# Editing an antibody Fv against a bacterial helix-turn-helix protein

The site on this bacterial DNA-binding helix-turn-helix protein posed a problem of mixed charge. Arginines and lysines lay among acidic residues across its helices and loops, so a binder had to cover a polar surface while compensating for the water it displaced.

Target sequence: MRKKEDKYDFRAFGLAIKEARLKRGLTREQVGALIEIDPRYLTNIENKGQHPSIQVLYDLVSLLHVSVDEFFLPGVPSA

Starting antibody Fv: VH: EVQLVQSGAEVKKPGESLKISCKGSGYDFNIYTIGWVRQMPGKGLEWMGDIFVEDSYTYYSEKFKVQVTISADKSISTAYLQWSSLKASDTAMYYCARISADEGYSFDYWGQGTLVTVSS VL: DIVMTQTPLSLSVTPGQPASISCRSSQSLLLLDGTSPLHWYLQKPGQSPQLLIYEASKRFEGVPDRFSGSGSGTDFTLKISRVEAEDVGVYYCMQAYDDLFTFGQGTKVEIK

This is the structural model for those sequences.
């Protein structure tokens, strides 16, 4: 019996990253320079649901102070 | 004050190599992408490819992928477009442009163009 | 490959009159945030192209407010409320939705 590949949908996460970046007044070029990624990769994460690497995920949420529990622990109430 | 200054016009013969340049100033050159655009005489604009200067990651149009090499030297804030063997059909105006990821990947500032003429 | 189709290809306008240029994409350019990376450029005679409108409707710095853009998804319009002599040139739309950017064929705007 085959299981379907389970893929997390990063679209909501990407939009939250974009929102947090804009609130801090940062361009994609500036964020790219700060966490050492291509701004095109960041654009794809923000606007196309691109799956970030684990390292990039950490860097983005750390830089932009994005809470991850609302995306990766659905249905778990915040304290 | 953002400026892109390109190297001067070139007159070449088929089979010769060529490397044209685009020097940026007035902004942090290394954290932006530089694109190259061809305009054949009397024709429209064609995106050829681009380079993210910081890590030299490049994208190429499928049409141009084998025909040209895009590179950059971040120590002198310069991007390059290079042919190893020119053809008469490479006769065109070549523009560089800064690409702004934050503005939807629009080409917000353009160089003055480099006219390349390839004839026997 | 996303094909960008401009209409008309040529436009002759009396000074002070409005002009309208259409750009249609072969597939939707709509992003998750509701924007469309559709940009408009003007190439004046003998000059490099210059950015006018980015993301369908946003004017680039220094662009007069007689230029406006609208549309979303597949159908986009550039409008000039009152054409001036300095507006003569070729107008191009460009999509930056995928990694392989494409321009429309251009619309030549002339003064009668």
């Amino acid at each position: 019996m085959r299981k379907k590949e389970d893929k997390y949908d990063f679209r909501a996460f990407g939009l939250a990253i974009k929102e947090a970046r804009l609130k801090r007044g940062l361009t994609r070029e500036q964020v790219g320079a700060l966490i050492e990624i291509d701004p095109r990769y960041l654009t794809n994460i923000e606007n196309k649901g691109q799956h970030p690497s684990i390292q990039v995920l950490y860097d983005l949420v750390s830089l932009l102070h994005v809470s991850v529990d609302e995306f990766f622990l659905p249905g778990v109430p915040s304290a | 004050e953002v400026q892109l200054v390109q190297s001067g016009a070139e007159v070449k013969k088929p089979g010769e190599s060529l490397k044209i340049s685009c020097k940026g100033s007035g902004y942090d050159f290394n954290i932006y992408t530089i694109g190259w655009v061809r305009q054949m005489p009397g024709k429209g604009l064609e995106w050829m490819g681009d380079i993210f200067v910081e890590d030299s990651y490049t994208y190429y149009s499928e049409k141009f992928k084998v025909q040209v090499t895009i590179s950059a030297d971040k120590s002198i804030s310069t991007a390059y477009l290079q042919w190893s063997s020119l053809k008469a059909s490479d006769t065109a105006m070549y523009y560089c442009a800064r690409i702004s990821a934050d503005e939807g990947y629009s080409f917000d500032y353009w160089g003055q163009g480099t006219l390349v003429t390839v004839s026997s | 490959d996303i094909v960008m189709t401009q209409t008309p290809l040529s436009l002759s306008v009396t000074p002070g009159q409005p002009a309208s240029i259409s750009c249609r994409s072969s597939q939707s350019l709509l992003l998750l945030d509701g924007t469309s990376p559709l940009h408009w450029y003007l190439q004046k005679p003998g000059q490099s192209p210059q950015l006018l409108i980015y993301e369908a409707s946003k004017r680039f710095e220094g662009v007069p407010d007689r230029f406006s853009g609208s549309g979303s998804g597949t159908d986009f319009t550039l409008k000039i409320s009152r054409v001036e002599a300095e507006d003569v040139g070729v107008y191009y739309c460009m999509q930056a939705y995928d990694d392989l950017f494409t321009f429309g064929q251009g619309t030549k705007v002339e003064i009668k």

All structures and effects described here were predicted by computation, and none was measured in an experiment. Binder residues carry the prefix H: or L: for the heavy or light chain and are numbered sequentially along each, while target residues have no prefix. Each mutant was made from, and compared with, the current lead, which was initially the starting design.

## D to E at position L:33

Changing D to E at position L:33, in CDR-L1, was predicted to impair binding. L:D33 had rested against K18 and formed a salt bridge with it. Glutamate kept the charge and added one methylene, so its longer reach may have fitted poorly, but the mutant could not be placed reliably on the target and the cause stayed uncertain.

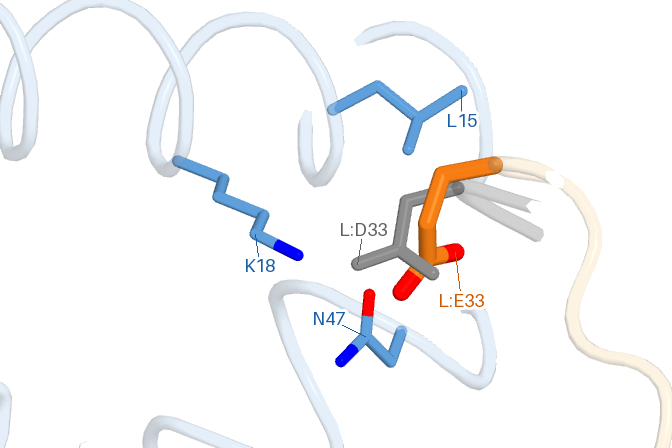
D to E at L:33, overlaid on the earlier pose near L15, K18 and N47, with the old side chain gray, the new one orange and target residues blue. In every panel, a dashed line is a polar contact in that particular model; the description keeps to bonds found in a majority of the models.

## L to I at position L:32, D to S at L:98 and D to P at L:99

The predicted effect of combining L to I at L:32, D to S at L:98 and D to P at L:99 was negative. L:L32 had packed against R11, N47 and K48, while in CDR-L3, L:D98 had grazed K48 and L:D99 had grazed R40. No dependable pose emerged. Removing two acids near basic residues may have been costly, but the edits could not be judged separately.

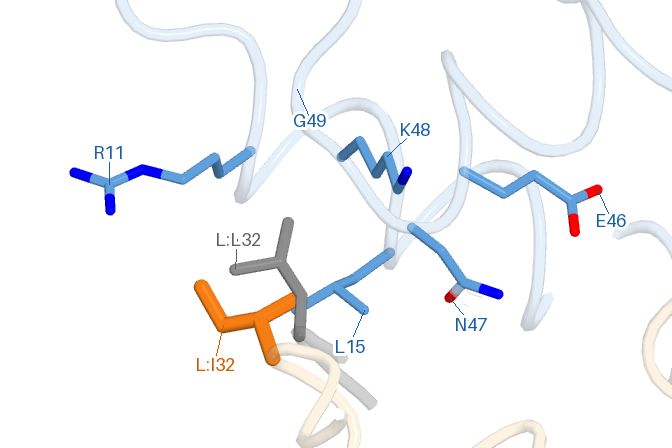
L to I at L:32, overlaid on the earlier pose near R11, N47 and K48.

## D to Q at position H:55

The edit of D to Q at position H:55, in CDR-H2, was predicted to improve binding. H:D55 had held its negative charge close to that of D38. The neutral glutamine hydrogen-bonded to the backbone of E36 instead, plausibly trading a repulsion for a favorable polar contact. This mutant became the current lead.

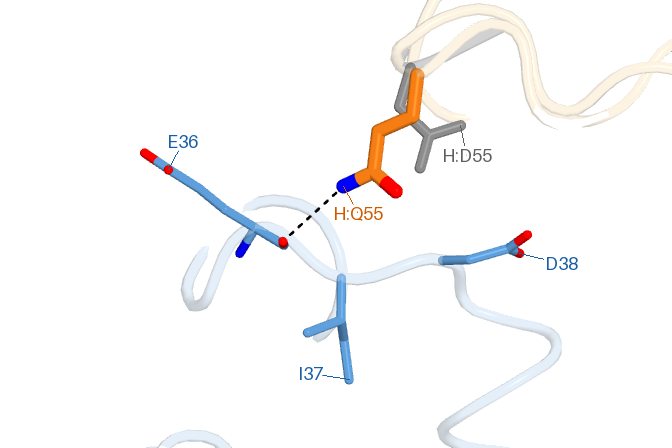
D to Q at H:55, beside E36, I37 and D38.

## A to K at position H:101

A large negative effect was predicted for A to K at position H:101, in CDR-H3. The alanine had hydrogen-bonded through its backbone to R28 and E29 and nestled against R28 and P39. The mutant had no credible bound arrangement. A long, positive side chain probably crowded this close approach and may also have been repelled by R28.

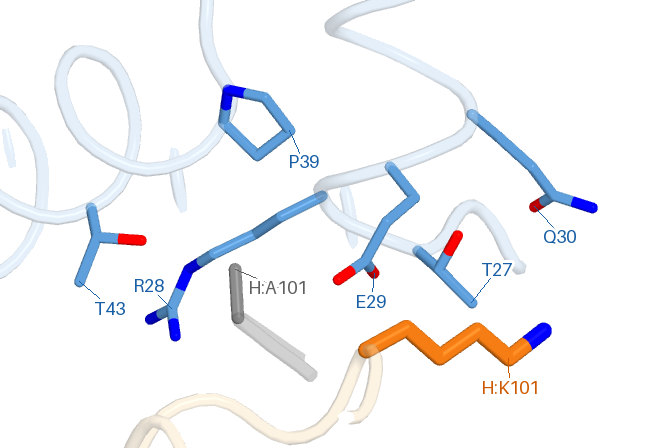
A to K at H:101, overlaid on the earlier pose near R28, E29 and P39.

## D to G at position L:33

Predicted binding was essentially unchanged by D to G at position L:33, and the current lead was retained. The salt bridge and packing with K18 disappeared, leaving only a marginal contact with L15. The bridge therefore seemed to contribute little overall, as can happen when the attraction between two charges barely repays their loss of water.

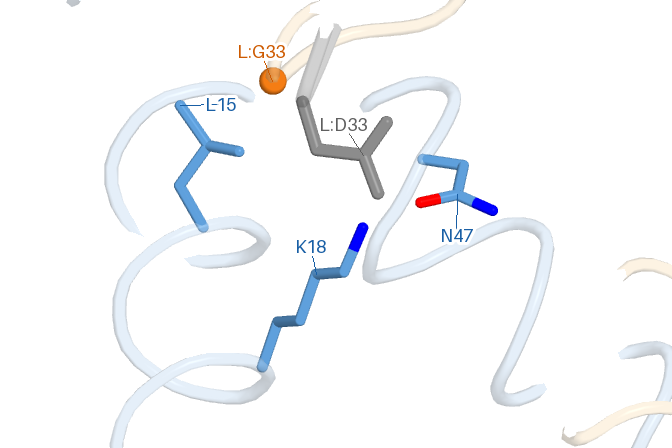
D to G at L:33, with L15, K18 and N47.

## T to I at position H:33, D to K at H:50 and D to S at H:102

Together, T to I at H:33, D to K at H:50 and D to S at H:102 were predicted to impair binding severely. H:T33 had only brushed R40, but H:D50 had formed a salt bridge with it. H:D102, although near the like charge of E29, had paired with R21, packed against T27 and hydrogen-bonded to the R28 backbone. No reliable complex was obtained. Removing two bridging acids and placing a cation by R40 was a likely cause, though no single edit could be blamed.

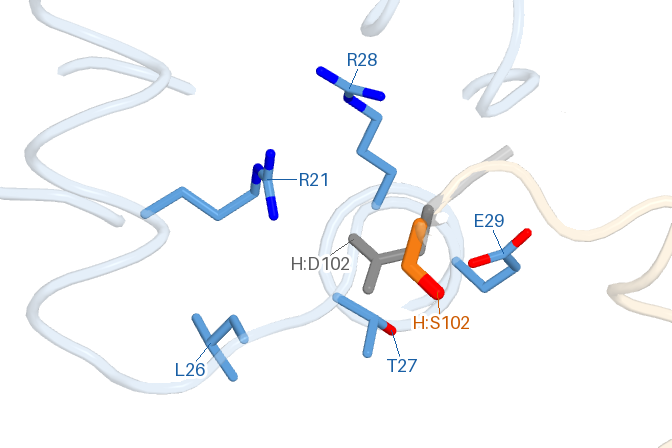
D to S at H:102, overlaid on the earlier pose near R21, T27, R28 and E29.

## L to A at position L:32

The predicted effect of L to A at position L:32 was neutral, and the edit was not kept. Alanine gave up the leucine's packing against R11 and K48, but stayed against N47 and made a backbone-to-backbone hydrogen bond with it. The full bulk of leucine thus appeared dispensable.

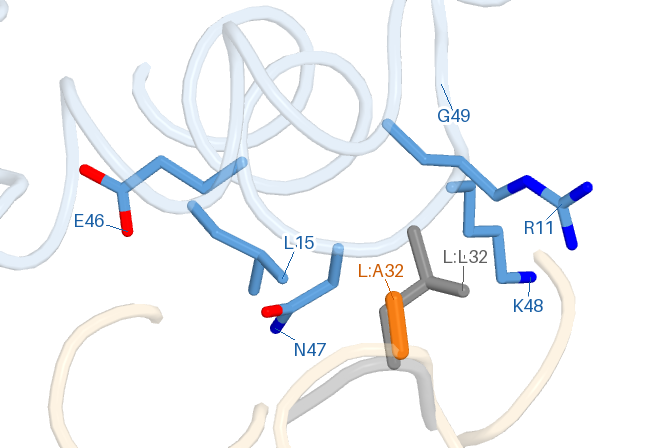
L to A at L:32, with R11, N47 and K48.

## L to K at position L:32

Changing L to K at position L:32 was predicted to impair binding greatly. Leucine had lain against R11, N47 and K48, whereas the lysine mutant could not be positioned with confidence. Since alanine had been tolerated, lost packing was a less likely explanation than a positive charge introduced beside two basic residues.

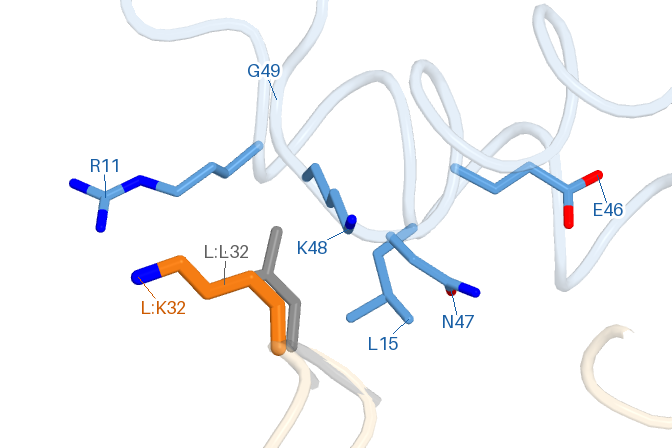
L to K at L:32, with R11, N47 and K48.

## Y to H at position H:32

With Y to H at position H:32, in CDR-H1, predicted binding stayed about level. Tyrosine had packed against E29, which histidine scarcely reached. Nearby, H:I31 lost E29, H:F52 shifted from D38 to E29, H:E54 met A33, and H:Y57 replaced H:Q55 in bonding to the E36 backbone. These gains and losses may have cancelled, and the edit was not carried forward.

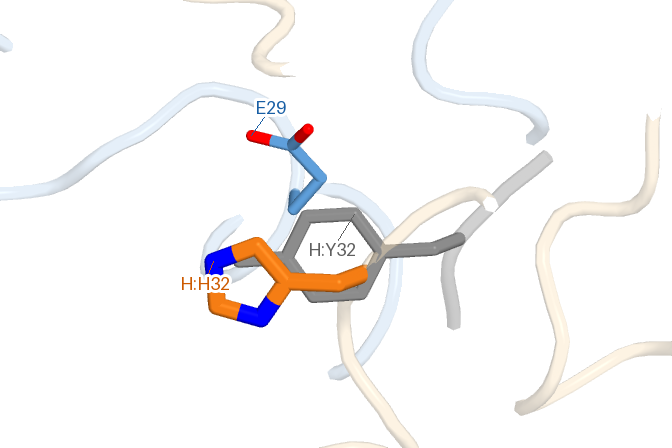
Y to H at H:32, beside E29.

## L to N at position L:31

A positive effect was predicted for L to N at position L:31, in CDR-L1, and this mutant became the current lead. Leucine had contacted both N47 and K48, while asparagine contacted N47 alone. The contacts did not explain the gain, although a small amide may have suited these polar surroundings better than a hydrocarbon.

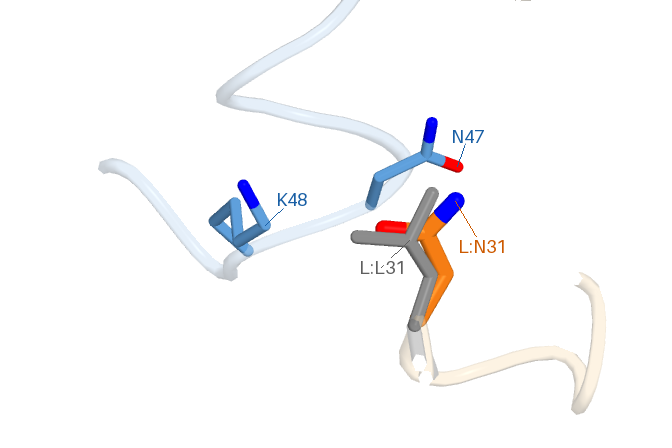
L to N at L:31, beside N47 and K48.

## I to V at position H:99, Y to F at H:105 and Y to W at L:97

The combination of I to V at H:99, Y to F at H:105 and Y to W at L:97 was predicted to improve binding. In CDR-H3, H:99 remained at the fringe of E29, and H:F105 kept the ring packing against R40 and T43 but lost the tyrosine's hydrogen bond to the R40 backbone. In CDR-L3, L:W97 preserved both packing and a backbone hydrogen bond with K48. Elsewhere, H:A101 ceased packing against R28, as did L:D33 against K18. The contacts offered no clear reason for the gain. All three edits passed into the current lead.

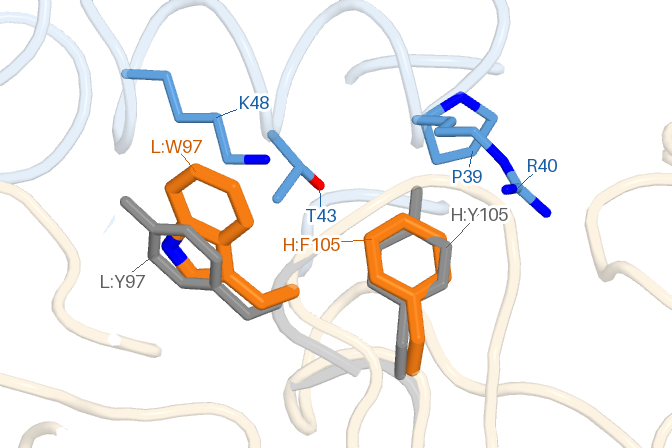
Y to F at H:105 and Y to W at L:97, with P39, R40, T43 and K48.

## L to V at position L:32

No appreciable change was predicted for L to V at position L:32, so leucine stayed. In the current lead, L:L32 touched R11, N47 and K48 and now also shared a backbone hydrogen bond with N47. Valine retained all of these and reached L15, suggesting that compact aliphatic side chains were largely interchangeable here.

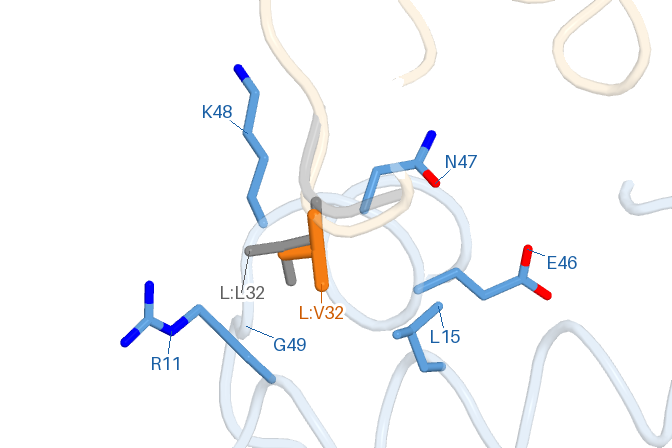
L to V at L:32, with R11, L15, N47 and K48.

## D to A at position L:99

The edit of D to A at position L:99 was predicted to impair binding. This aspartate, only marginally in contact in the starting design, formed a salt bridge with R40 in the current lead. Alanine hardly touched the arginine and could not balance its charge, which suggested that this bridge mattered more than the one to K18.

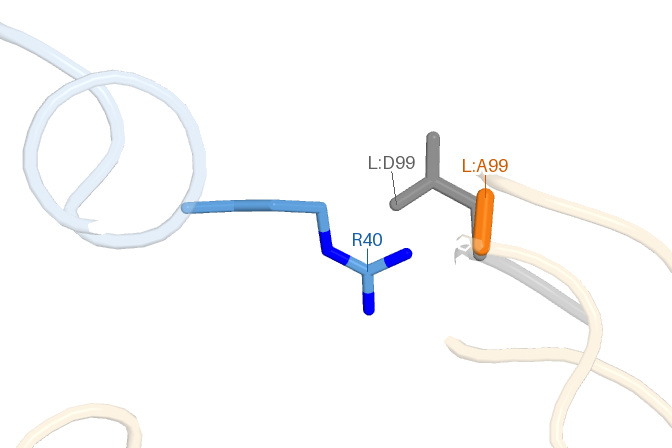
D to A at L:99, beside R40.

## L to Y at position L:32, D to W at L:99 and F to Q at L:101

For L to Y at L:32, D to W at L:99 and F to Q at L:101, the joint predicted effect was negative. L:Y32 kept the leucine's contacts and added G49, L:W99 exchanged the R40 salt bridge for packing against D38 and R40, and L:101 remained peripheral to R40. The heavy chain gained packing at R28 and I37, and H:F105 replaced H:A101 against P39, but H:Q55 lost its bond to E36 and H:Y59 left R40. The missing salt bridge was a plausible contributor, given the alanine result at L:99, but the other edits may also have mattered.

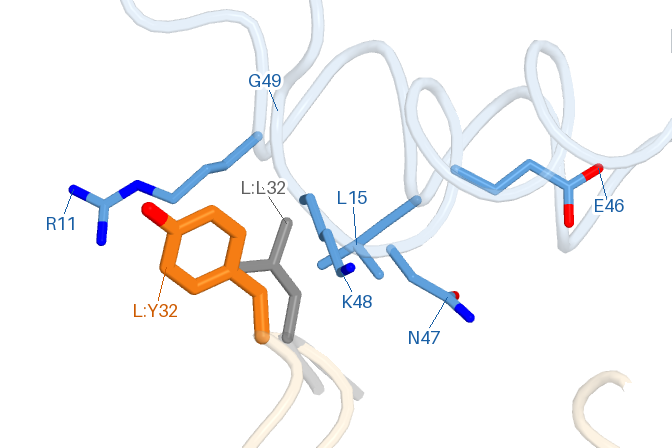
L to Y at L:32, with R11, N47, K48 and G49.

## F to V at position H:52

Changing F to V at position H:52, in CDR-H2, was predicted to impair binding. The ring had covered D38 and P39, whereas valine reached only P39. H:Q55 switched its hydrogen bond from the backbone of E36 to that of G32, and H:A101 lost P39. New contacts of H:I31 with Q30 and H:Y59 with D38 apparently did not make up for the broad aromatic face.

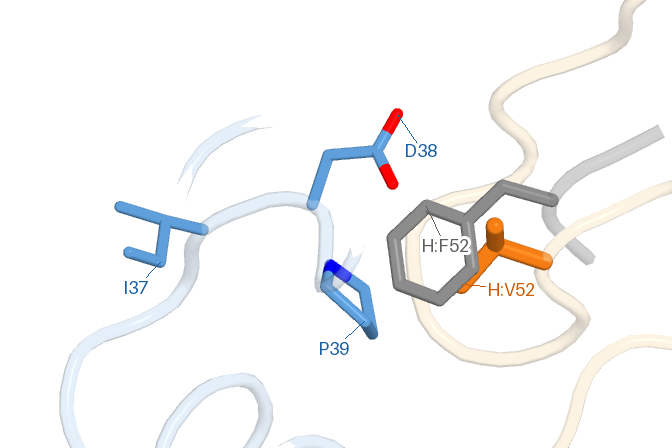
F to V at H:52, with I37, D38 and P39.

## F to E at position H:52, Y to D at H:59 and S to G at H:100

The predicted effect of F to E at H:52, Y to D at H:59 and S to G at H:100 was strongly negative. H:E52 kept P39 but lost D38, H:D59 replaced packing against R40 with a salt bridge, and H:100 still only skimmed E29. H:Q55 touched E36 without its hydrogen bond, H:A101 moved from P39 to R28, and H:I31 gained Q30. The loss of two rings, an acid near D38 and a more flexible CDR-H3 could each have offset the new bridge.

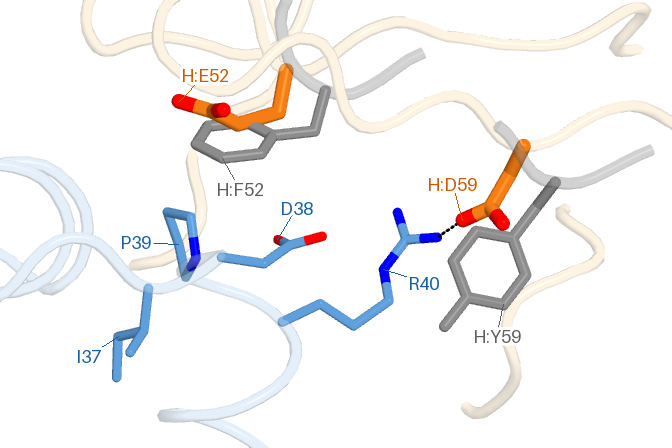
F to E at H:52 and Y to D at H:59, with D38, P39 and R40.

## W to Y at position L:97

Reverting W to Y at position L:97 left predicted binding much the same, and tryptophan was retained. Both residues lay against K48 and hydrogen-bonded to it through their backbone, and the reversion restored the packing of H:A101 against R28. The earlier three-edit gain therefore probably came from H:V99, H:F105 or both.

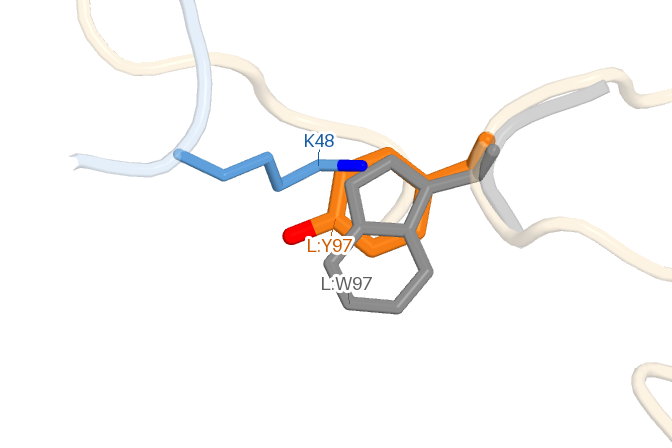
W to Y at L:97, beside K48.

## L to R at position L:32

The edit of L to R at position L:32 was predicted to impair binding sharply. Arginine still touched R11, bringing like charges together, but lost the leucine's packing against N47 and K48 and its backbone bond with N47. L:D33 regained packing against K18, to little apparent benefit. As with lysine, charge repulsion was the likely cause.

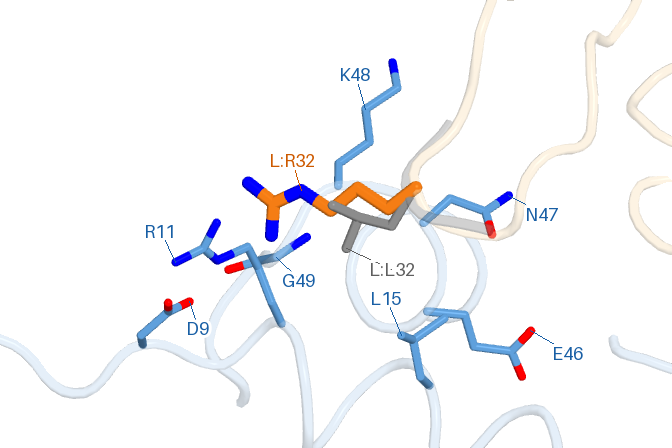
L to R at L:32, with D9, R11, N47 and K48.

## The final design and what the predictions favored

The best design carried D to Q at H:55, I to V at H:99, Y to F at H:105, L to N at L:31 and Y to W at L:97. Its predicted binding was far better than that of the starting design, and its interface was modelled with moderate confidence.

Final sequence: VH: EVQLVQSGAEVKKPGESLKISCKGSGYDFNIYTIGWVRQMPGKGLEWMGDIFVEQSYTYYSEKFKVQVTISADKSISTAYLQWSSLKASDTAMYYCARVSADEGFSFDYWGQGTLVTVSS VL: DIVMTQTPLSLSVTPGQPASISCRSSQSLLNLDGTSPLHWYLQKPGQSPQLLIYEASKRFEGVPDRFSGSGSGTDFTLKISRVEAEDVGVYYCMQAWDDLFTFGQGTKVEIK

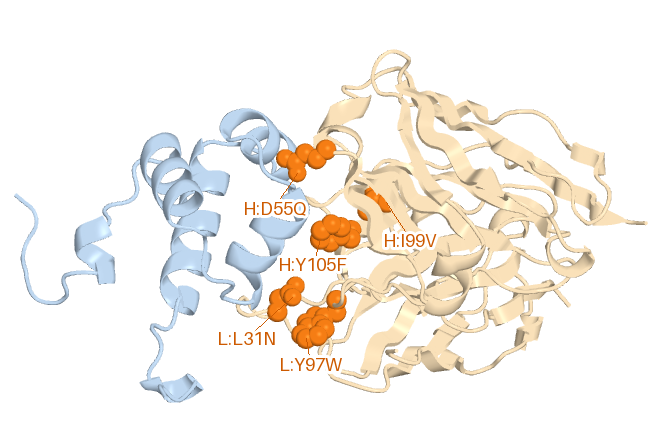
The final complex, with the target pale blue, the binder pale orange and side chains that differ from the start as orange spheres.

The predictions favored acids facing R40 and R21, supplied by H:D50 and L:D99 for the former and H:D102 for the latter, although only L:D99 was tested alone. They also favored an aromatic ring at H:52 over D38 and P39, and a small residue at H:101, whose backbone met R28 and E29. Rings at H:59 and H:105 flanked R40, though their individual worth was unresolved, and either tyrosine or tryptophan served at L:97 against K48. Neutral amides were preferred at H:55, near E36 and D38, and at L:31, against N47. Leucine, valine or alanine suited L:32, and L:33 accepted aspartate or glycine.

The changes to avoid, according to the predictions, were above all a positive side chain at L:32 or lysine at H:101. Glutamate at L:33, loss of the acid at L:99 and loss of the ring at H:52 were also disfavored.